Antibody binding to a DUF3509 domain-containing protein

The surface covered by this antibody Fv consisted mostly of strands and loops of its target, a DUF3509 domain-containing protein from Pseudomonadaceae. It presented tyrosines, a proline and a valine among several glutamates and a lysine. Every structure and effect on binding described here was computed, and should be read as a plausible estimate rather than a measurement.

Target sequence: MQFEYDNENLMMALELYKNKRIAIQLTCETGEPYSVLTTNIVDAVLADDEVCISDWNHPADLLEVVLASGRFEDTLAKRRTGFVDAPVWRIKCPELLAEIARLRS

Starting antibody: VH: QVQLVQSGAEVKKPGSSVKVSCKASGGLSDHDVIHWVRQAPGQGLEWMGGIKAMNDKTDYNQRFKGRVTITADESTSTAYMELSSLRSEDTAVYYCARSSLATISLLAMRYWGQGTLVTVSS VL: DIVMTQTPLSLSVTPGQPASISCRSSQSLQATKSIHSLHWYLQKPGQSPQLLIYFASNRYSGVPDRFSGSGSGTDFTLKISRVEAEDVGVYYCMQSLQTPHTFGQGTKLEIK

Folding the sequences together gives this model.
Amino acid sequence: MQFEYDNENLMMALELYKNKRIAIQLTCETGEPYSVLTTNIVDAVLADDEVCISDWNHPADLLEVVLASGRFEDTLAKRRTGFVDAPVWRIKCPELLAEIARLRS
Amino acid sequence: QVQLVQSGAEVKKPGSSVKVSCKASGGLSDHDVIHWVRQAPGQGLEWMGGIKAMNDKTDYNQRFKGRVTITADESTSTAYMELSSLRSEDTAVYYCARSSLATISLLAMRYWGQGTLVTVSS
Amino acid sequence: DIVMTQTPLSLSVTPGQPASISCRSSQSLQATKSIHSLHWYLQKPGQSPQLLIYFASNRYSGVPDRFSGSGSGTDFTLKISRVEAEDVGVYYCMQSLQTPHTFGQGTKLEIK
């Protein structure tokens, strides 16, 4: 899944953490890891299509671009980790939901 | 304070294996990448491979093809590098190093272990 | 593999004088328009390597401002504006654009 940020094309892919929660992996077009947008709050209660976002570790304009793609919905819920609250996003994109089902099979 | 503490020096015979440990004081985060880099006496640095803590996916330098195995144990916050079929040219200091995918890092190695001398001699 | 070539391989510098180290890659290290996957490390005698510069030009936390990095594409430079005795060691550039990650051969800096 491709999107533009910082005048460059970035790729988005889903991976699983060890606990089978969803990780949003960002990579450069070259394949090099750029960052992981999510944070794995192990004791948080999440639906199967929800992720916690580490918004304190990423530029706000990056998060805005990712949301503007329409692939995610900000649920407006938060989950606590340490001294910060992580936004909860829901995955809306059918292609990403299919990828999740494939990764979990 | 982030610190990587490695196991002690080892003397090995050709054909044997060595397993070096690297403990992350303060814990090993899901988004950490632990790299292994070696340095033969009087020589430069050589990247051997790395492991993503979040899912244990590894990537190896093809130069070590089949001889290196990198693992991690989240419960002890410790990464391991095992090098098999040792040769005299594997005599080197072996470092672990840590980068993070939690922020935009492009795998810069911010923290390094103290190094582990492995001597391979008959 | 991306080959990293450093020049010179050895420098002998009078304290207070500038030093400059070149690193050239066999292909572009541009990761995004504004970011190059090129980093500089210093290995002081008897020590582990330490990060000096990341993304070609960003000083890592605690690195003195006499160190600066520059460059783009395939050509990168580390500069020390005024060399001090504590700067002695071997300097390495490294690319992290793709695996295997590769280092330059190193540049040994000595005090004259």

Numbering ran sequentially along each chain, not by an antibody scheme. Initially, heavy-chain CDR-H1 and CDR-H2 lay around target E15, Y17 and K18, CDR-H3 covered target P33 to V36, and the light chain reached target N7, E8 and E32. Each mutant was built on and compared with the best design so far, called the template.

The first mutant, light-chain K33S, ranked worse than the starting antibody. The CDR-L1 lysine had rested against target N7. Serine may have been too short to do the same, but the mutant could not be placed reliably, so its contacts were unknown.

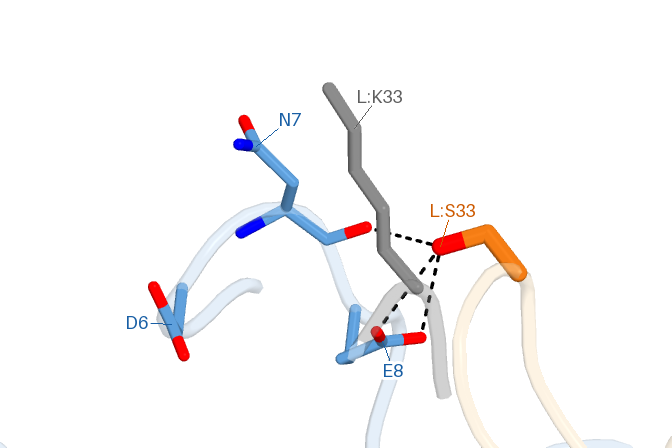
Light-chain K33S beside target D6, N7 and E8, with the old side chain in gray, the new one in orange and target residues in blue. The close-ups each come from a single predicted structure, whose polar contacts are dashed; only those that persist from model to model count as bonds in the text.

Heavy-chain M54F was strongly disfavored by the calculation. In CDR-H2, methionine had lain against target E15 and Y17 while its backbone hydrogen-bonded to that of target K18. A rigid ring perhaps fitted poorly in place of a flexible chain, although no dependable structure emerged to test the idea.

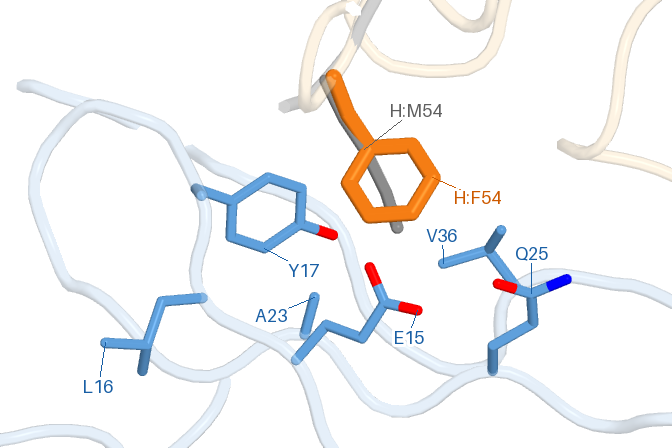
Heavy-chain M54F among target E15, Y17, A23, Q25 and V36.

With heavy-chain D56A, also in CDR-H2, predicted binding was reduced. Aspartate had formed a salt bridge with target K18, whereas alanine only grazed that lysine. Losing a substantial contact there was the likely cost, and the starting antibody remained the template.

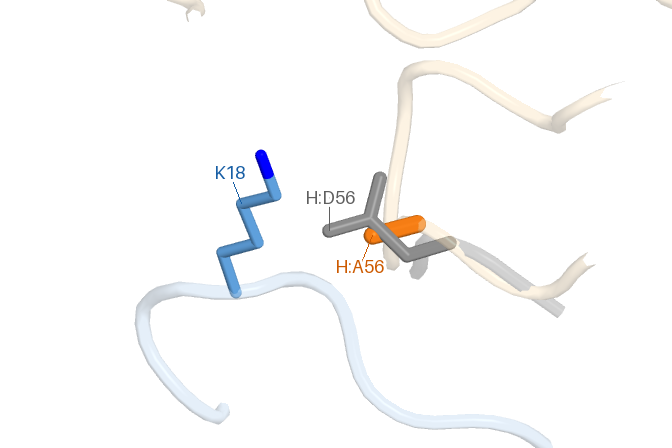
Heavy-chain D56A next to target K18.

Heavy-chain L107N was superior by the score and became the template. The CDR-H3 leucine had made a nonpolar contact with target P33; asparagine instead hydrogen-bonded to target E32 and the P33 backbone. An amide can donate to both a carboxylate and a carbonyl, and these bonds apparently outweighed the loss of packing between heavy-chain L101 and target V36, and between light-chain L97 and target T30.

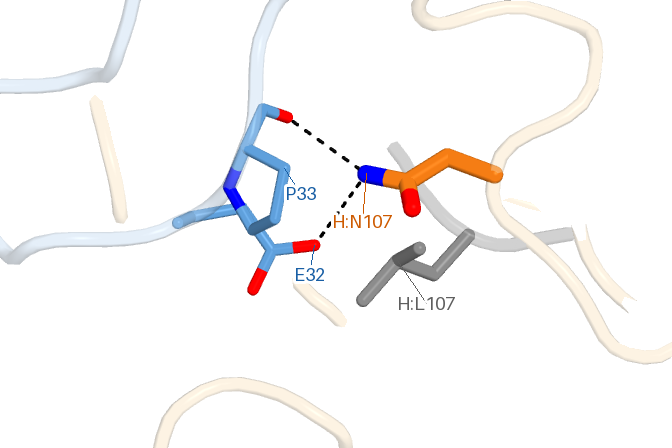
Heavy-chain L107N with target E32 and P33.

The next mutant combined heavy-chain A102L and N107L with light-chain T32S, and it ranked worse. In CDR-H3, L102 kept alanine's backbone bond to target V36 and reached target N57, while L107 gave up asparagine's hydrogen bonds for packing against target P33. The CDR-L1 serine retained threonine's bond to target E8, but heavy-chain H31 lost its bond to target Y17. Removing the asparagine was a plausible cause, though the effects could not be separated.

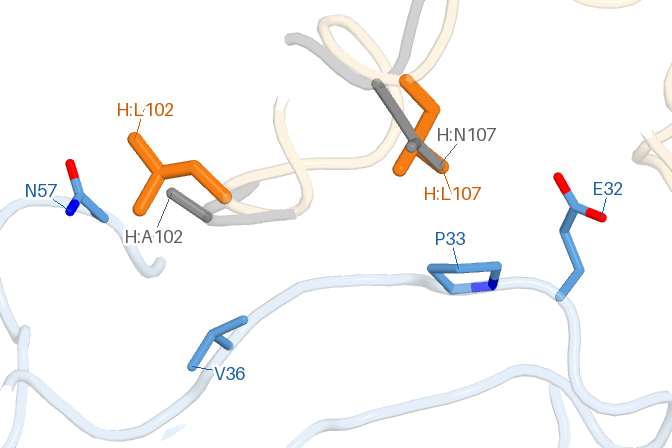
Heavy-chain A102L and N107L with target E32, P33, V36 and N57.

Heavy-chain D56W was predicted to be neutral and was not retained. Tryptophan gave up the salt bridge but still lay against target K18, which gained a salt bridge to heavy-chain D30 and a hydrogen bond to the heavy-chain A53 backbone. Heavy-chain M54 also reached target V36. Taken with the alanine mutant, this suggested that packing and neighboring contacts could substitute for the charge.

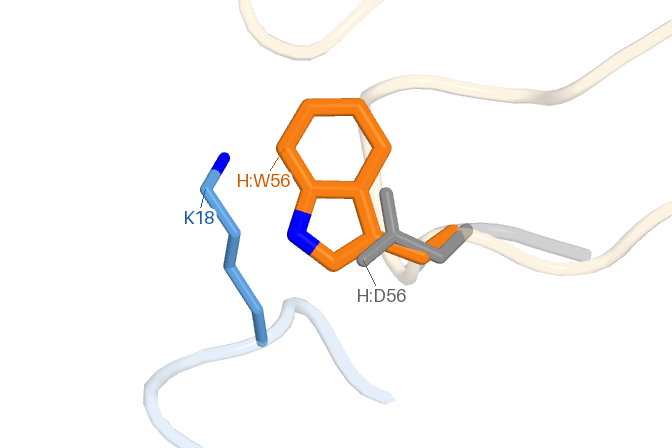
Heavy-chain D56W alongside target K18.

The heavy-chain I104M mutant was inferior by the score. The CDR-H3 isoleucine had both packed against target Y34 and paired with its backbone, but methionine made only a glancing contact. Light-chain K33 also left target N7, although light-chain L97 regained target T30. Beta-branched residues favor extended backbones, so isoleucine may have held the loop in shape for pairing.

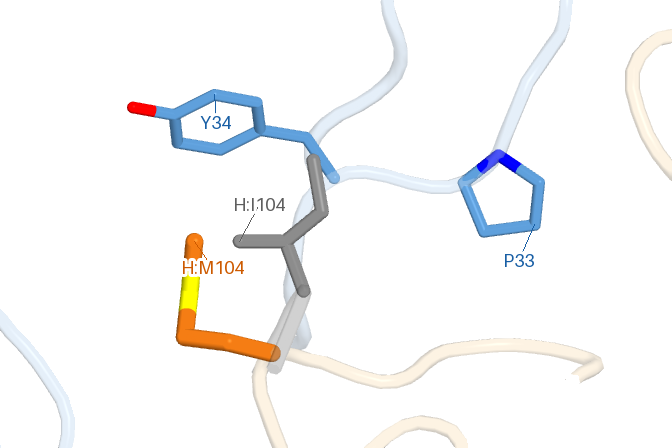
Heavy-chain I104M near target P33 and Y34.

Made alone, light-chain T32S improved predicted binding and was carried forward. Serine preserved the hydrogen bond to target E8 and the contact with target C28, shedding only threonine's packing against E8. Elsewhere, heavy-chain N55 gained a bond to the target L16 backbone. The hydroxyl seemed sufficient, though the local contacts did not explain the gain. The earlier triple mutant had therefore probably suffered from its heavy-chain changes.

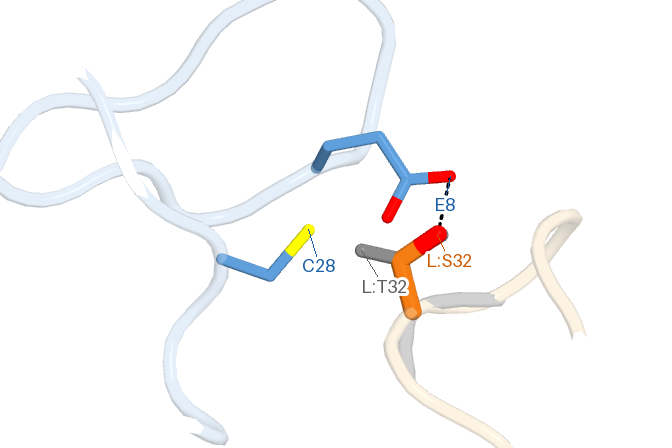
Light-chain T32S with target E8 and C28.

Heavy-chain M54Y ranked far worse than the new template. Tyrosine hydrogen-bonded to target E15 and packed against target E15, Y17 and A23, yet methionine's backbone bond to target K18 disappeared. So did bonds from heavy-chain N55 and light-chain K33 to the target backbone. With phenylalanine also disfavored, the likely lesson was that an aromatic ring here disturbed the seating of the loop, whatever contacts it added.

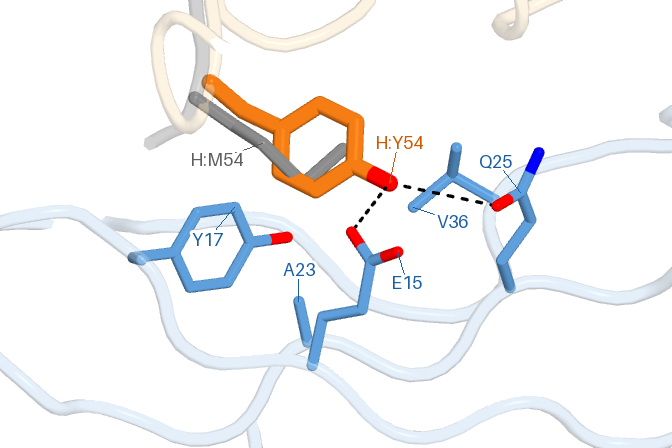
Heavy-chain M54Y among target E15, Y17, A23, Q25 and V36.

Together, heavy-chain T103I and light-chain S32D and F55L were predicted to be strongly deleterious. The CDR-L1 aspartate bonded to the target N9 backbone, but lost serine's bond to target E8 and put a negative charge near both E8 and target E29. The CDR-L2 leucine lost phenylalanine's packing against target E32, while the CDR-H3 position remained in marginal contact. Charge repulsion was a reasonable suspect, but no single change could be blamed.

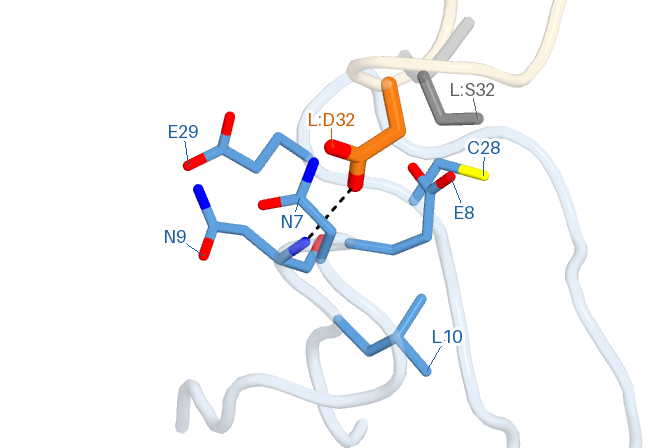
Light-chain S32D with target E8, N9, C28 and E29.

Predicted binding was greatly reduced by heavy-chain L101D. Leucine had covered target P33 and paired with the target V36 backbone; aspartate held no consistent contact. Heavy-chain A102 and I104 lost their backbone bonds too, and new contacts formed further along CDR-H3. Burying a carboxylate against a nonpolar surface is costly, which probably drove the loop to rearrange.

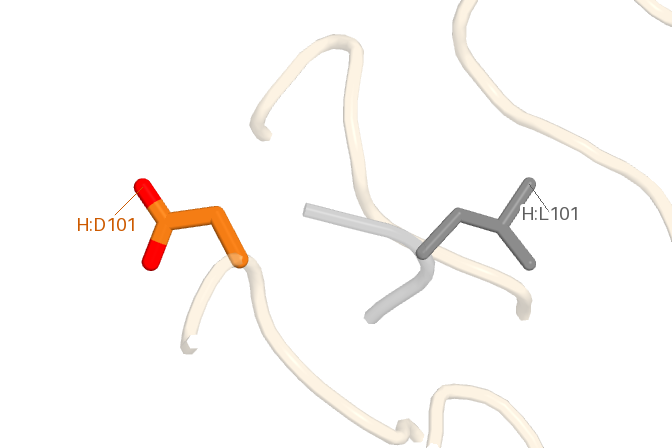
Heavy-chain L101D, with the old binder overlaid on the new pose.

The calculation favored heavy-chain A53L, which joined the template. Both alanine and leucine merely brushed target K18, so direct contact did not explain the result. The adjacent heavy-chain M54 gained packing against target A23 and V36, while heavy-chain N55 lost its bond to target L16. Leucine may have acted indirectly by adjusting CDR-H2.

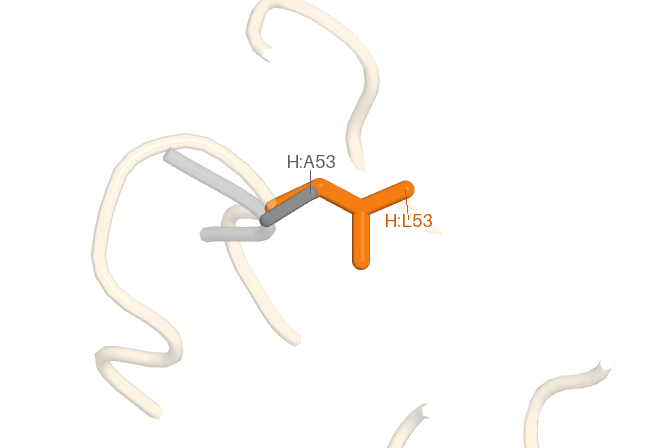
The old and new side chains of heavy-chain A53L.

Heavy-chain A102E left predicted binding essentially unchanged, and alanine stayed. Glutamate maintained the backbone bond to target V36 and added packing and a hydrogen bond with target N57. The new bond perhaps only repaid the cost of taking water from the charged group.

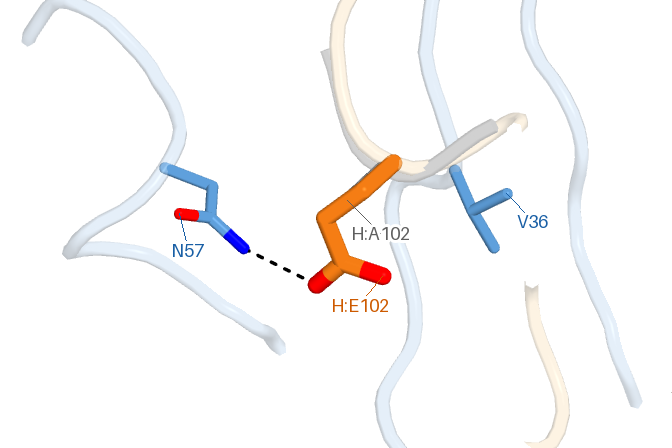
Heavy-chain A102E beside target V36 and N57.

A mutant carrying heavy-chain H31D with light-chain S34K and I35F ranked better, and all three changes entered the template. In CDR-L1, lysine lost serine's side-chain bond to target E8 but kept the backbone bond and formed a salt bridge with target D6. Phenylalanine lay against target Y34, as isoleucine had. The CDR-H1 aspartate kept histidine's contact with target V36 but lost those with target Y17, and heavy-chain N107 lost its bond to target P33. A positive charge plausibly suited the acidic patch, although it was never tested alone.

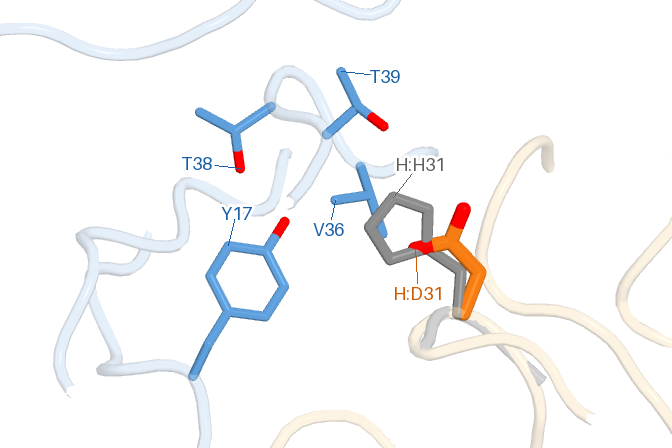
Heavy-chain H31D with target Y17, V36, T38 and T39.

Heavy-chain D31V and N55D, combined with light-chain A31N, were far inferior by the score. Valine preserved the contact with target V36, and the CDR-L1 asparagine exchanged a backbone bond to target T30 for a bond to target E32 and broader packing. In CDR-H2, however, a hydrogen bond to target E15 gave way to two neighboring negative charges. That repulsion offered the simplest explanation, though the other changes may have contributed.

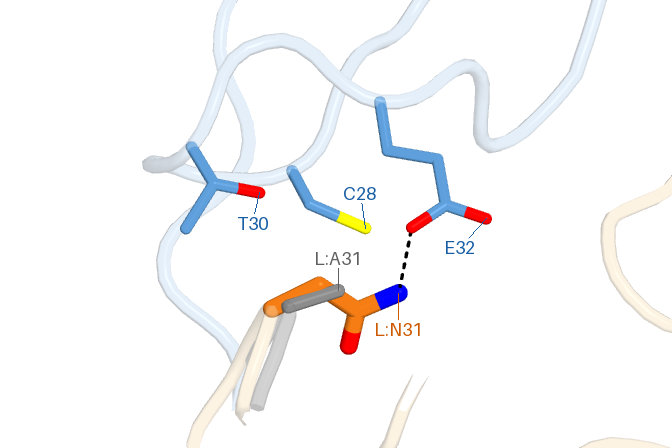
Light-chain A31N near target C28, T30 and E32.

Heavy-chain D30H ranked about level with the template and was set aside. Like aspartate, the CDR-H1 histidine leaned on target Y17 and hydrogen-bonded to target N40, against which it also packed. Either polar side chain seemed able to fill the role.

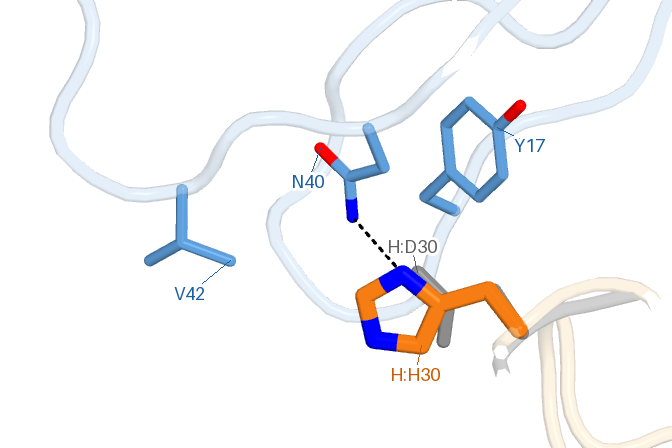
Heavy-chain D30H with target Y17, N40 and V42.

Light-chain L97Y was neither favored nor disfavored by the calculation, so leucine remained. Both side chains only skimmed target T30 and E32, suggesting that this CDR-L3 position was too peripheral for a larger ring to matter.

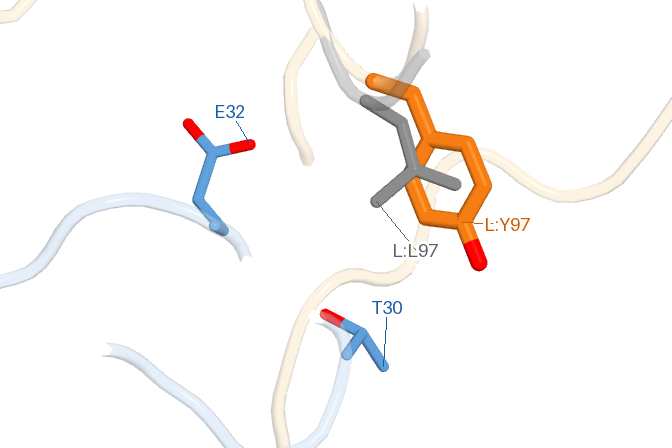
Light-chain L97Y beside target T30 and E32.

The best design overall thus carried heavy-chain H31D, A53L and L107N, and light-chain T32S, S34K and I35F. It ranked far better than the starting antibody, and its interface was predicted with confidence.

Final antibody: VH: QVQLVQSGAEVKKPGSSVKVSCKASGGLSDDDVIHWVRQAPGQGLEWMGGIKLMNDKTDYNQRFKGRVTITADESTSTAYMELSSLRSEDTAVYYCARSSLATISLNAMRYWGQGTLVTVSS VL: DIVMTQTPLSLSVTPGQPASISCRSSQSLQASKKFHSLHWYLQKPGQSPQLLIYFASNRYSGVPDRFSGSGSGTDFTLKISRVEAEDVGVYYCMQSLQTPHTFGQGTKLEIK

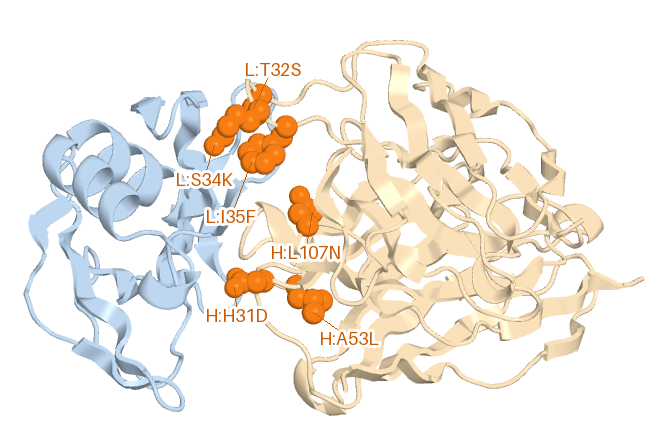
The whole final complex, with the target in pale blue, the antibody in pale orange and side chains that differ from the start as orange spheres.

On this target, the predictions favored a CDR-H3 that paired with the backbone of target Y34 and V36, with nonpolar heavy-chain L101 over target P33, branched heavy-chain I104 against Y34, and the amide of heavy-chain N107 facing target E32. In CDR-H2, they favored flexible heavy-chain M54 against target Y17, leucine just before it, and a side chain at heavy-chain position 56 able to engage target K18. The acidic sites were best met by donors and positive charges: heavy-chain K52 and N55 at target E15, small light-chain S32 at target E8, and light-chain K33 and K34 along target D6 to E8, though not all were tested individually.

The predictions argued against aromatic rings at heavy-chain position 54, a carboxylate at heavy-chain position 101, trimming light-chain K33 or heavy-chain D56 and, less certainly, acids next to target E8, E15 or E29. Added side-chain contacts often brought no predicted gain; the favored designs matched the local chemistry while preserving the backbone pairing of the heavy-chain loops.